The target is the transcriptional regulatory protein TdiR.

Target sequence: MNGVGAGDRASVCIVDDDASVRKSLANLLRSAGFGTFLFASGGEFLASDEAREAGCALLDLKMPGLGGLEIQRELALLGWGLPVICMSAHWNDDGLVQSMREGAVACLRKPFSEEALLEAIGLALRRR

Starting antibody Fv, numbered sequentially along each chain: VH: EVQLVQSGPELKKPGASVKVSCKASGYTFTYHLINWVRQAPGQGLEWMGWIDPGTGKPTYADDFKGRFVFSLDTSVSTAYLQISSLKAEDTAVYYCERVAPGRNWGQGTLVTVSS VL: DIQVTQSPSSLSASVGDRVTITCITSTDIGKRLNWYQQKPGKVPKLLISGADYLEPGVPSRFSGSGSGTDFTLTISSLQPEDVATYYCLQKYNRVYTFGQGTKVEIK

All structures and binding outcomes described here were computed, and none was measured experimentally.

## Design 1: VL R94K

Predicted affinity for the VL R94K variant stayed about the same. VL Arg94, in CDR-L3, formed a salt bridge with target Glu44, and lysine kept it. This suggested that the positive charge mattered more than the group carrying it. The starting design remained the parent sequence.

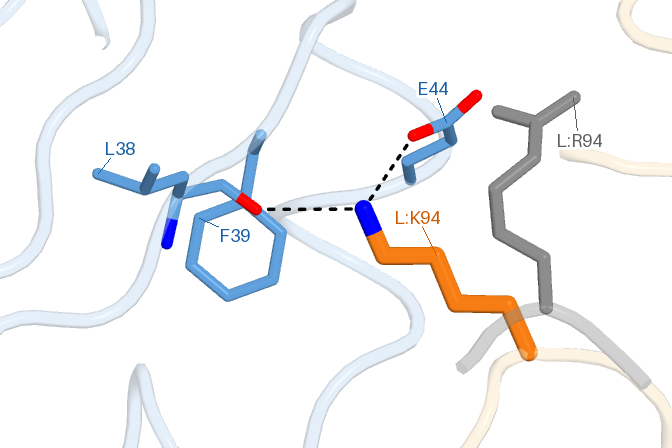
VL R94K beside target Leu38, Phe39 and Glu44, with the old side chain gray, the new one orange and target residues blue. These views use one predicted model apiece and draw its polar contacts as dashes; only those that persist from model to model count as bonds in the text.

## Design 2: VH H32D with VL R32A

The effect of VH H32D with VL R32A on predicted binding was severely detrimental. In the parent, VH His32 in CDR-H1 lay against target Leu46 and hydrogen-bonded to target Glu74, while VL Arg32 in CDR-L1 formed a salt bridge with target Glu50. The variant could not be placed reliably on the target. Aspartate may have repelled Glu74, and alanine could not pair with Glu50, but their shares of the loss were unknown. Both mutations were dropped.

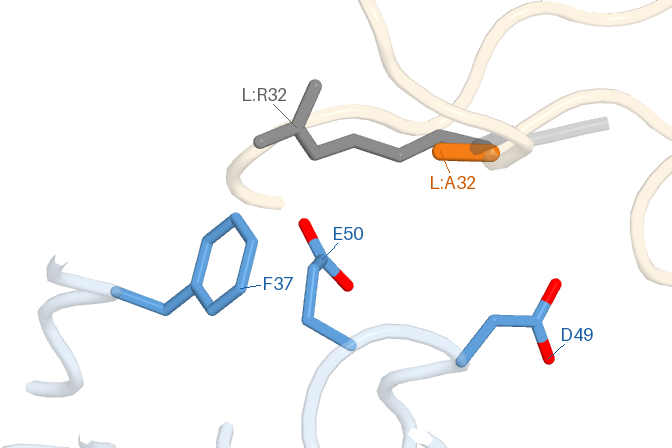
VL R32A with target Phe37, Asp49 and Glu50.

## Design 3: VH T30S with VL Y53D

The binder bearing VH T30S with VL Y53D was predicted to engage the target about as tightly as the parent did. VH Thr30 in CDR-H1 had only grazed target Leu66, and serine made no lasting contact. VL Tyr53 in CDR-L2 had rested against target Arg52, but aspartate formed no stable pair with it despite their opposite charges. A new salt bridge between VL Arg32 and target Glu53 may have offset the lost packing. Neither mutation was kept.

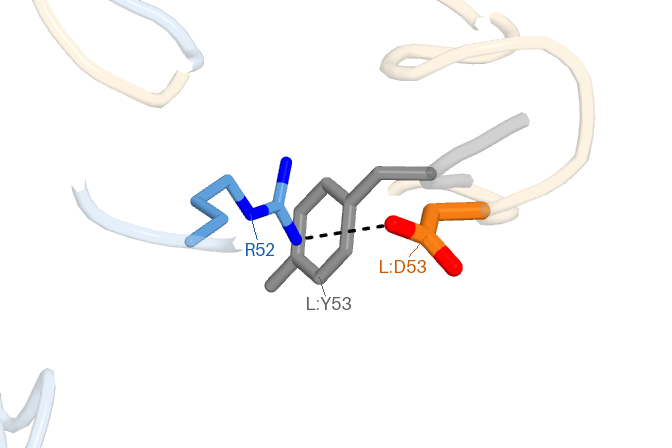
VL Y53D with target Arg52.

## Design 4: VH H32R/A100Q

Predicted affinity for the VH H32R/A100Q variant went up. At VH 32, arginine traded histidine's packing and hydrogen bond for a salt bridge with target Glu74, a natural partner for a side chain that stays reliably charged. In CDR-H3, VH Ala100 had made no steady contact, whereas the longer glutamine reached target Ala47. Neighboring VH Pro101 lost touch with target Trp80. Either mutation could have supplied the gain, and both entered the new parent sequence.

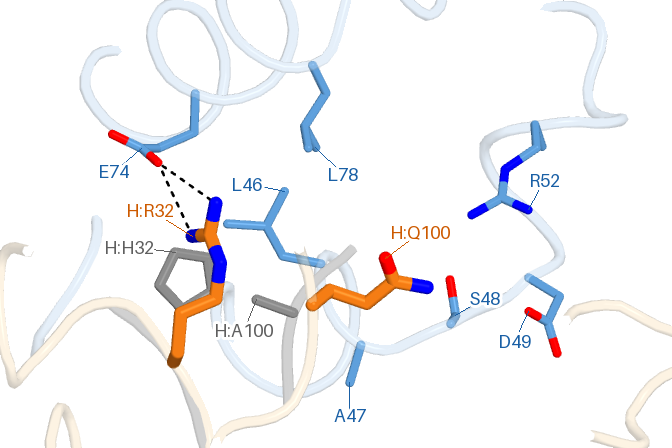
VH H32R/A100Q with target residues including Leu46, Ala47, Asp49 and Glu74.

## Design 5: VH G54F with VL Y53W

The modelled effect of VH G54F with VL Y53W on binding was strongly detrimental. VH Gly54 in CDR-H2 had shared a backbone-to-backbone hydrogen bond with target Gly65, and VL Tyr53 had packed against target Arg52. No dependable pose emerged with the larger residues. Such a close backbone approach may have left little room for phenylalanine, although tryptophan could also have been responsible. The parent was retained.

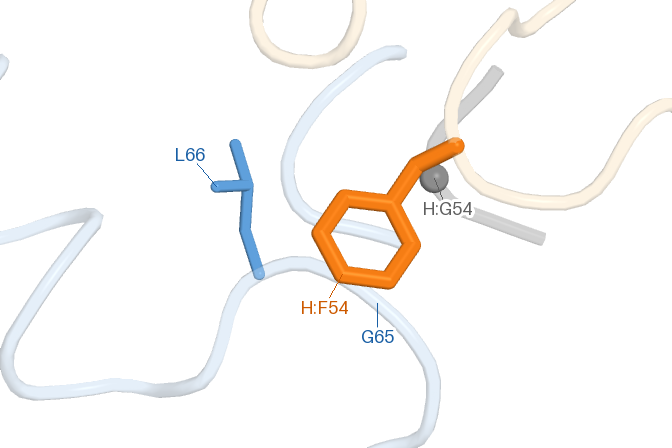
VH G54F with target Gly65 and Leu66.

## Design 6: VH R32E with VL G50A

The binder bearing VH R32E with VL G50A was expected to engage the target far less tightly than the parent, and its placement was uncertain. Glutamate reversed the charge that had paired with target Glu74, making repulsion a plausible cause, as in design 2. VL Gly50 in CDR-L2 had just brushed target Asp49, so an added methyl group might also have caused crowding. Both mutations were discarded.

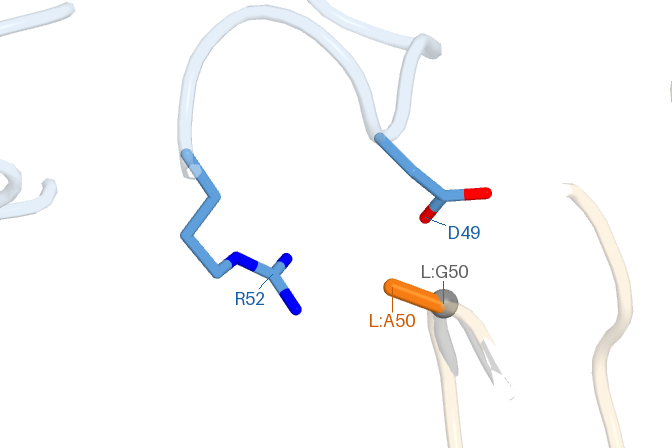
VL G50A, laid onto the parent's pose, with target Asp49 and Arg52.

## Design 7: VH Y31R/R32W

Predicted affinity for the VH Y31R/R32W variant fell sharply. In the parent's CDR-H1, VH Tyr31 packed against target Leu66, Glu70 and Glu74, next to the salt bridge from VH Arg32. The variant removed the ring from the first position and the charge from the second, and no convincing complex resulted. An aromatic residue and an arginine apparently did not work in the opposite order. The parent stayed unchanged.

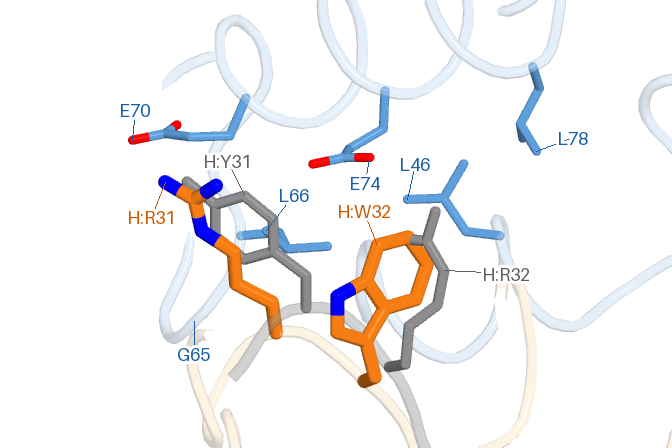
VH Y31R/R32W with target residues including Leu66, Glu70 and Glu74.

## Design 8: VH Y31E/R32K

The effect of VH Y31E/R32K on computed binding was again highly detrimental, with no trustworthy pose. Glutamate replaced the tyrosine's broad packing surface with a negative charge near target Glu70 and Glu74, which probably repelled it. Lysine preserved the positive charge at VH 32, but that was insufficient in this pairing. Whether lysine alone could replace arginine remained open, and neither mutation was carried forward.

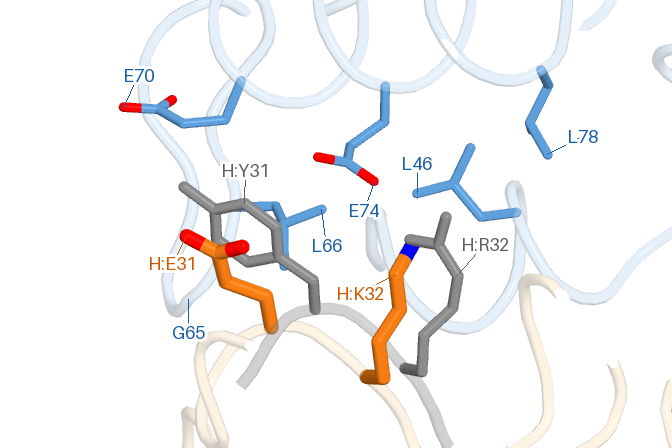
VH Y31E/R32K, laid onto the parent's pose, with target residues including Leu66, Glu70 and Glu74.

## Design 9: VH R103S with VL S49N

The binder bearing VH R103S with VL S49N was predicted to engage the target more tightly than the parent. Neither residue at VH 103, in CDR-H3, made steady contact. In the VL framework, Ser49 had hydrogen-bonded to target Arg52, which asparagine only skimmed.

The apparent gains lay elsewhere. VH Gln100 formed hydrogen bonds to target Asp49 and the backbone of target Ala47, and VH Pro101 regained target Trp80. Meanwhile, VH Val99 and VL Lys91 lost contacts with Ala47, and VL Arg32 stopped packing on target Glu50. CDR-H3 may have settled into a better fit. This design became the parent sequence.

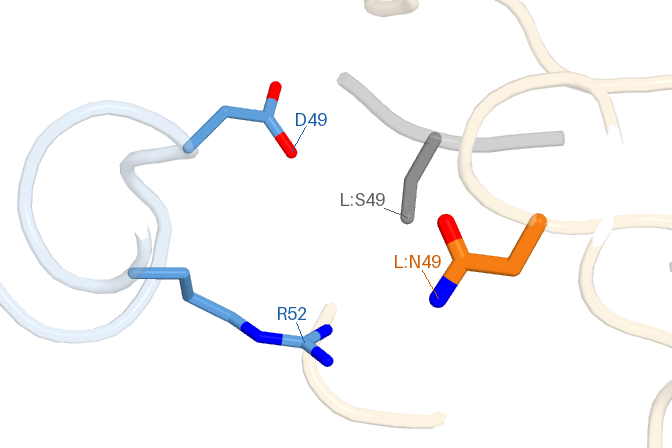
VL S49N with target Asp49 and Arg52.

## Design 10: VH Q100Y/P101R

Predicted affinity for the VH Q100Y/P101R variant dropped steeply. Tyrosine gave up glutamine's packing and hydrogen bonds at target Ala47 and Asp49, resting on target Leu78 instead. VH Pro101 had fitted against target Leu46, Leu78 and Trp80, whereas arginine hardly reached Leu78. That hydrophobic patch probably suited a compact nonpolar ring better than a long charged chain. VL Arg32 resumed packing on target Glu50, but the pair was rejected.

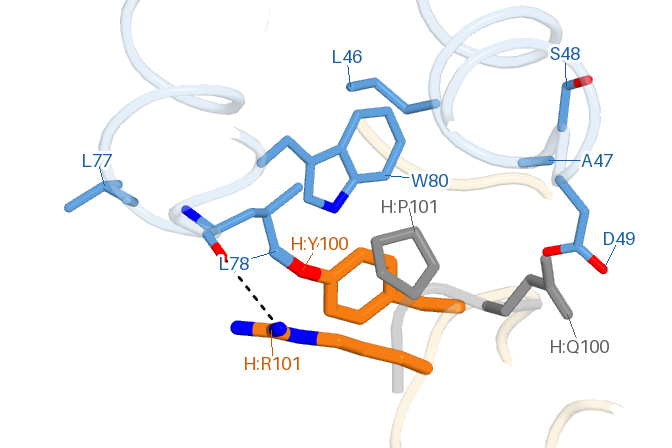
VH Q100Y/P101R with target residues including Leu46, Ala47, Asp49, Leu78 and Trp80.

## Design 11: VL N49S

The effect of VL N49S on predicted binding was favorable. Restoring serine recovered the hydrogen bond to target Arg52, perhaps because its short hydroxyl side chain fitted better than an amide. VL Tyr53 also packed on Arg52 again, and the VL Gly50 backbone hydrogen-bonded to target Asp49. VL Arg32 and Lys91 lost packing on Asp49, and Arg32 lost a salt bridge to target Glu53.

This became the parent sequence. It differed from design 4 only by VH R103S, so that mutation accounted for their predicted difference, although no direct contact explained its benefit.

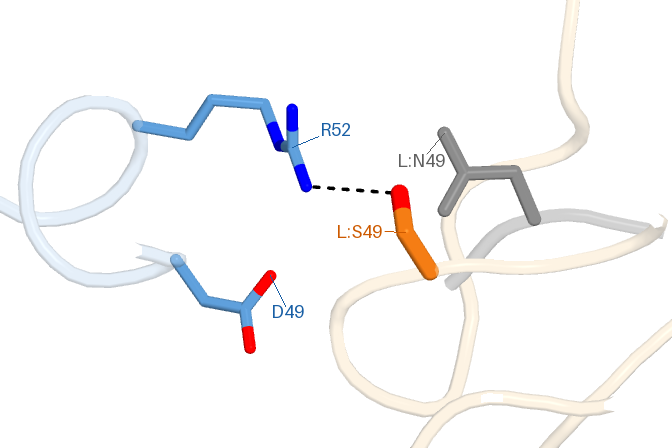
VL N49S with target Asp49 and Arg52.

## Design 12: VH P101T

The binder bearing VH P101T was expected to engage the target less tightly than the parent. Threonine hydrogen-bonded to target Arg52 but abandoned proline's contacts with target Leu46, Leu78 and Trp80. VH Gln100 also lost its packing on target Ala47 and its bond to target Asp49, and VH Thr30 lost a bond to the backbone of target Gly65. Renewed contacts from VH Val99, VL Arg32 and VL Lys91 did not compensate. Proline, which was retained, probably both covered the hydrophobic patch and held the loop in shape.

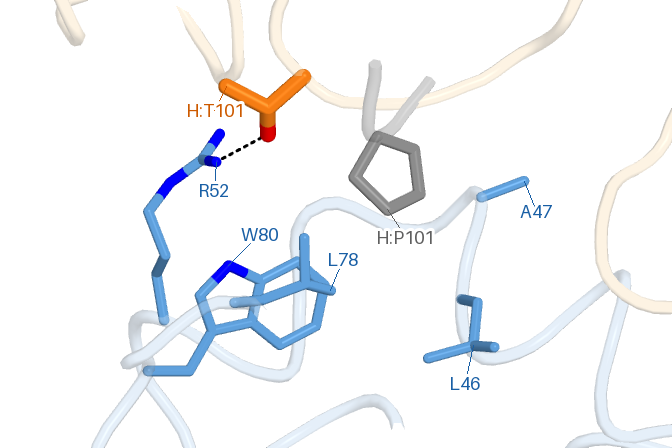
VH P101T with target Leu46, Ala47, Arg52, Leu78 and Trp80.

## Design 13: VH Q100Y/P101R

Predicted affinity for VH Q100Y/P101R, now with serine at VL 49, went down markedly. Both new side chains leaned on target Leu78, giving up glutamine's hydrogen bonds and proline's contacts with target Leu46 and Trp80. The hydrogen bond to target Gly65 shifted from VH Thr30 to VH Gly54, and VL Arg32 and Lys91 regained contacts. The pair thus fared poorly with either residue at VL 49 and was again set aside.

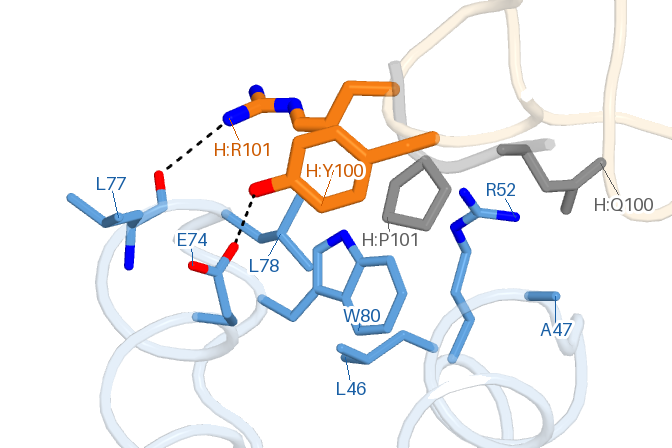
VH Q100Y/P101R with target residues including Leu46, Ala47, Leu78 and Trp80.

## Design 14: VH T30S

The effect of VH T30S on modelled binding was roughly neutral. Threonine had hydrogen-bonded to the backbone of target Gly65, which serine only grazed. VH Gly54 formed a backbone hydrogen bond to Gly65 instead, possibly making up the difference. The parent was kept.

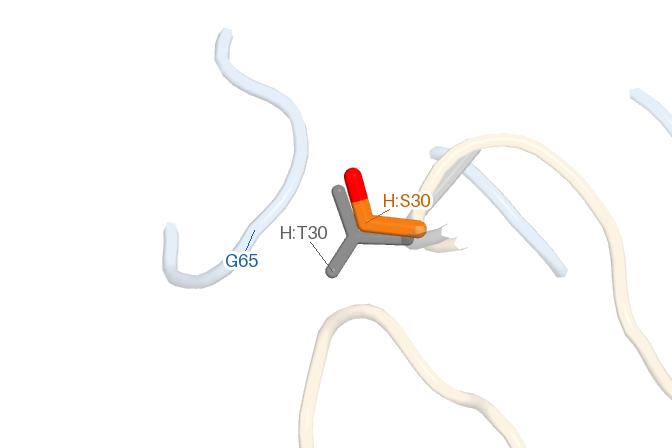
VH T30S with target Gly65.

## What the predictions favored

Design 11 was the best overall. It carried VH H32R/A100Q/R103S with the original VL, had a confidently modelled interface, and was predicted to bind far better than the starting design.

Its sequence: VH: EVQLVQSGPELKKPGASVKVSCKASGYTFTYRLINWVRQAPGQGLEWMGWIDPGTGKPTYADDFKGRFVFSLDTSVSTAYLQISSLKAEDTAVYYCERVQPGSNWGQGTLVTVSS VL: DIQVTQSPSSLSASVGDRVTITCITSTDIGKRLNWYQQKPGKVPKLLISGADYLEPGVPSRFSGSGSGTDFTLTISSLQPEDVATYYCLQKYNRVYTFGQGTKVEIK

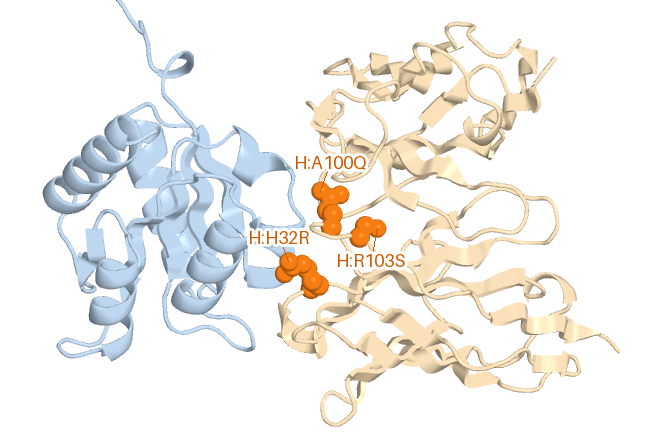
The whole final complex, with the target pale blue, the binder pale orange and side chains differing from the start as orange spheres.

The predictions favored positive charges facing this largely acidic surface: VH Arg32 at target Glu74, VL Arg32 at Glu50, VL Lys91 at Asp49, and arginine or lysine at VL 94 for Glu44. Packing came from aromatic VH Tyr31 at target Leu66, Glu70 and Glu74, and from compact VH Pro101 at target Leu46, Leu78 and Trp80. VH Leu33 and Trp50, never varied, lay against the helix bearing target Glu44.

Polar contacts favored an amide at VH 100, reaching target Ala47 and Asp49, and a small hydroxyl at VL 49 for target Arg52. Serine was preferred to arginine at VH 103, while VH 30 accepted serine or threonine.

The clearest things to avoid were replacing VH Pro101 with threonine and lengthening VL Ser49 to asparagine. The predictions also argued against acidic residues at VH 31 or 32, removing the VH Tyr31 or Gln100 contacts, and enlarging VH Gly54 or VL Gly50, though those changes were only tried alongside other mutations.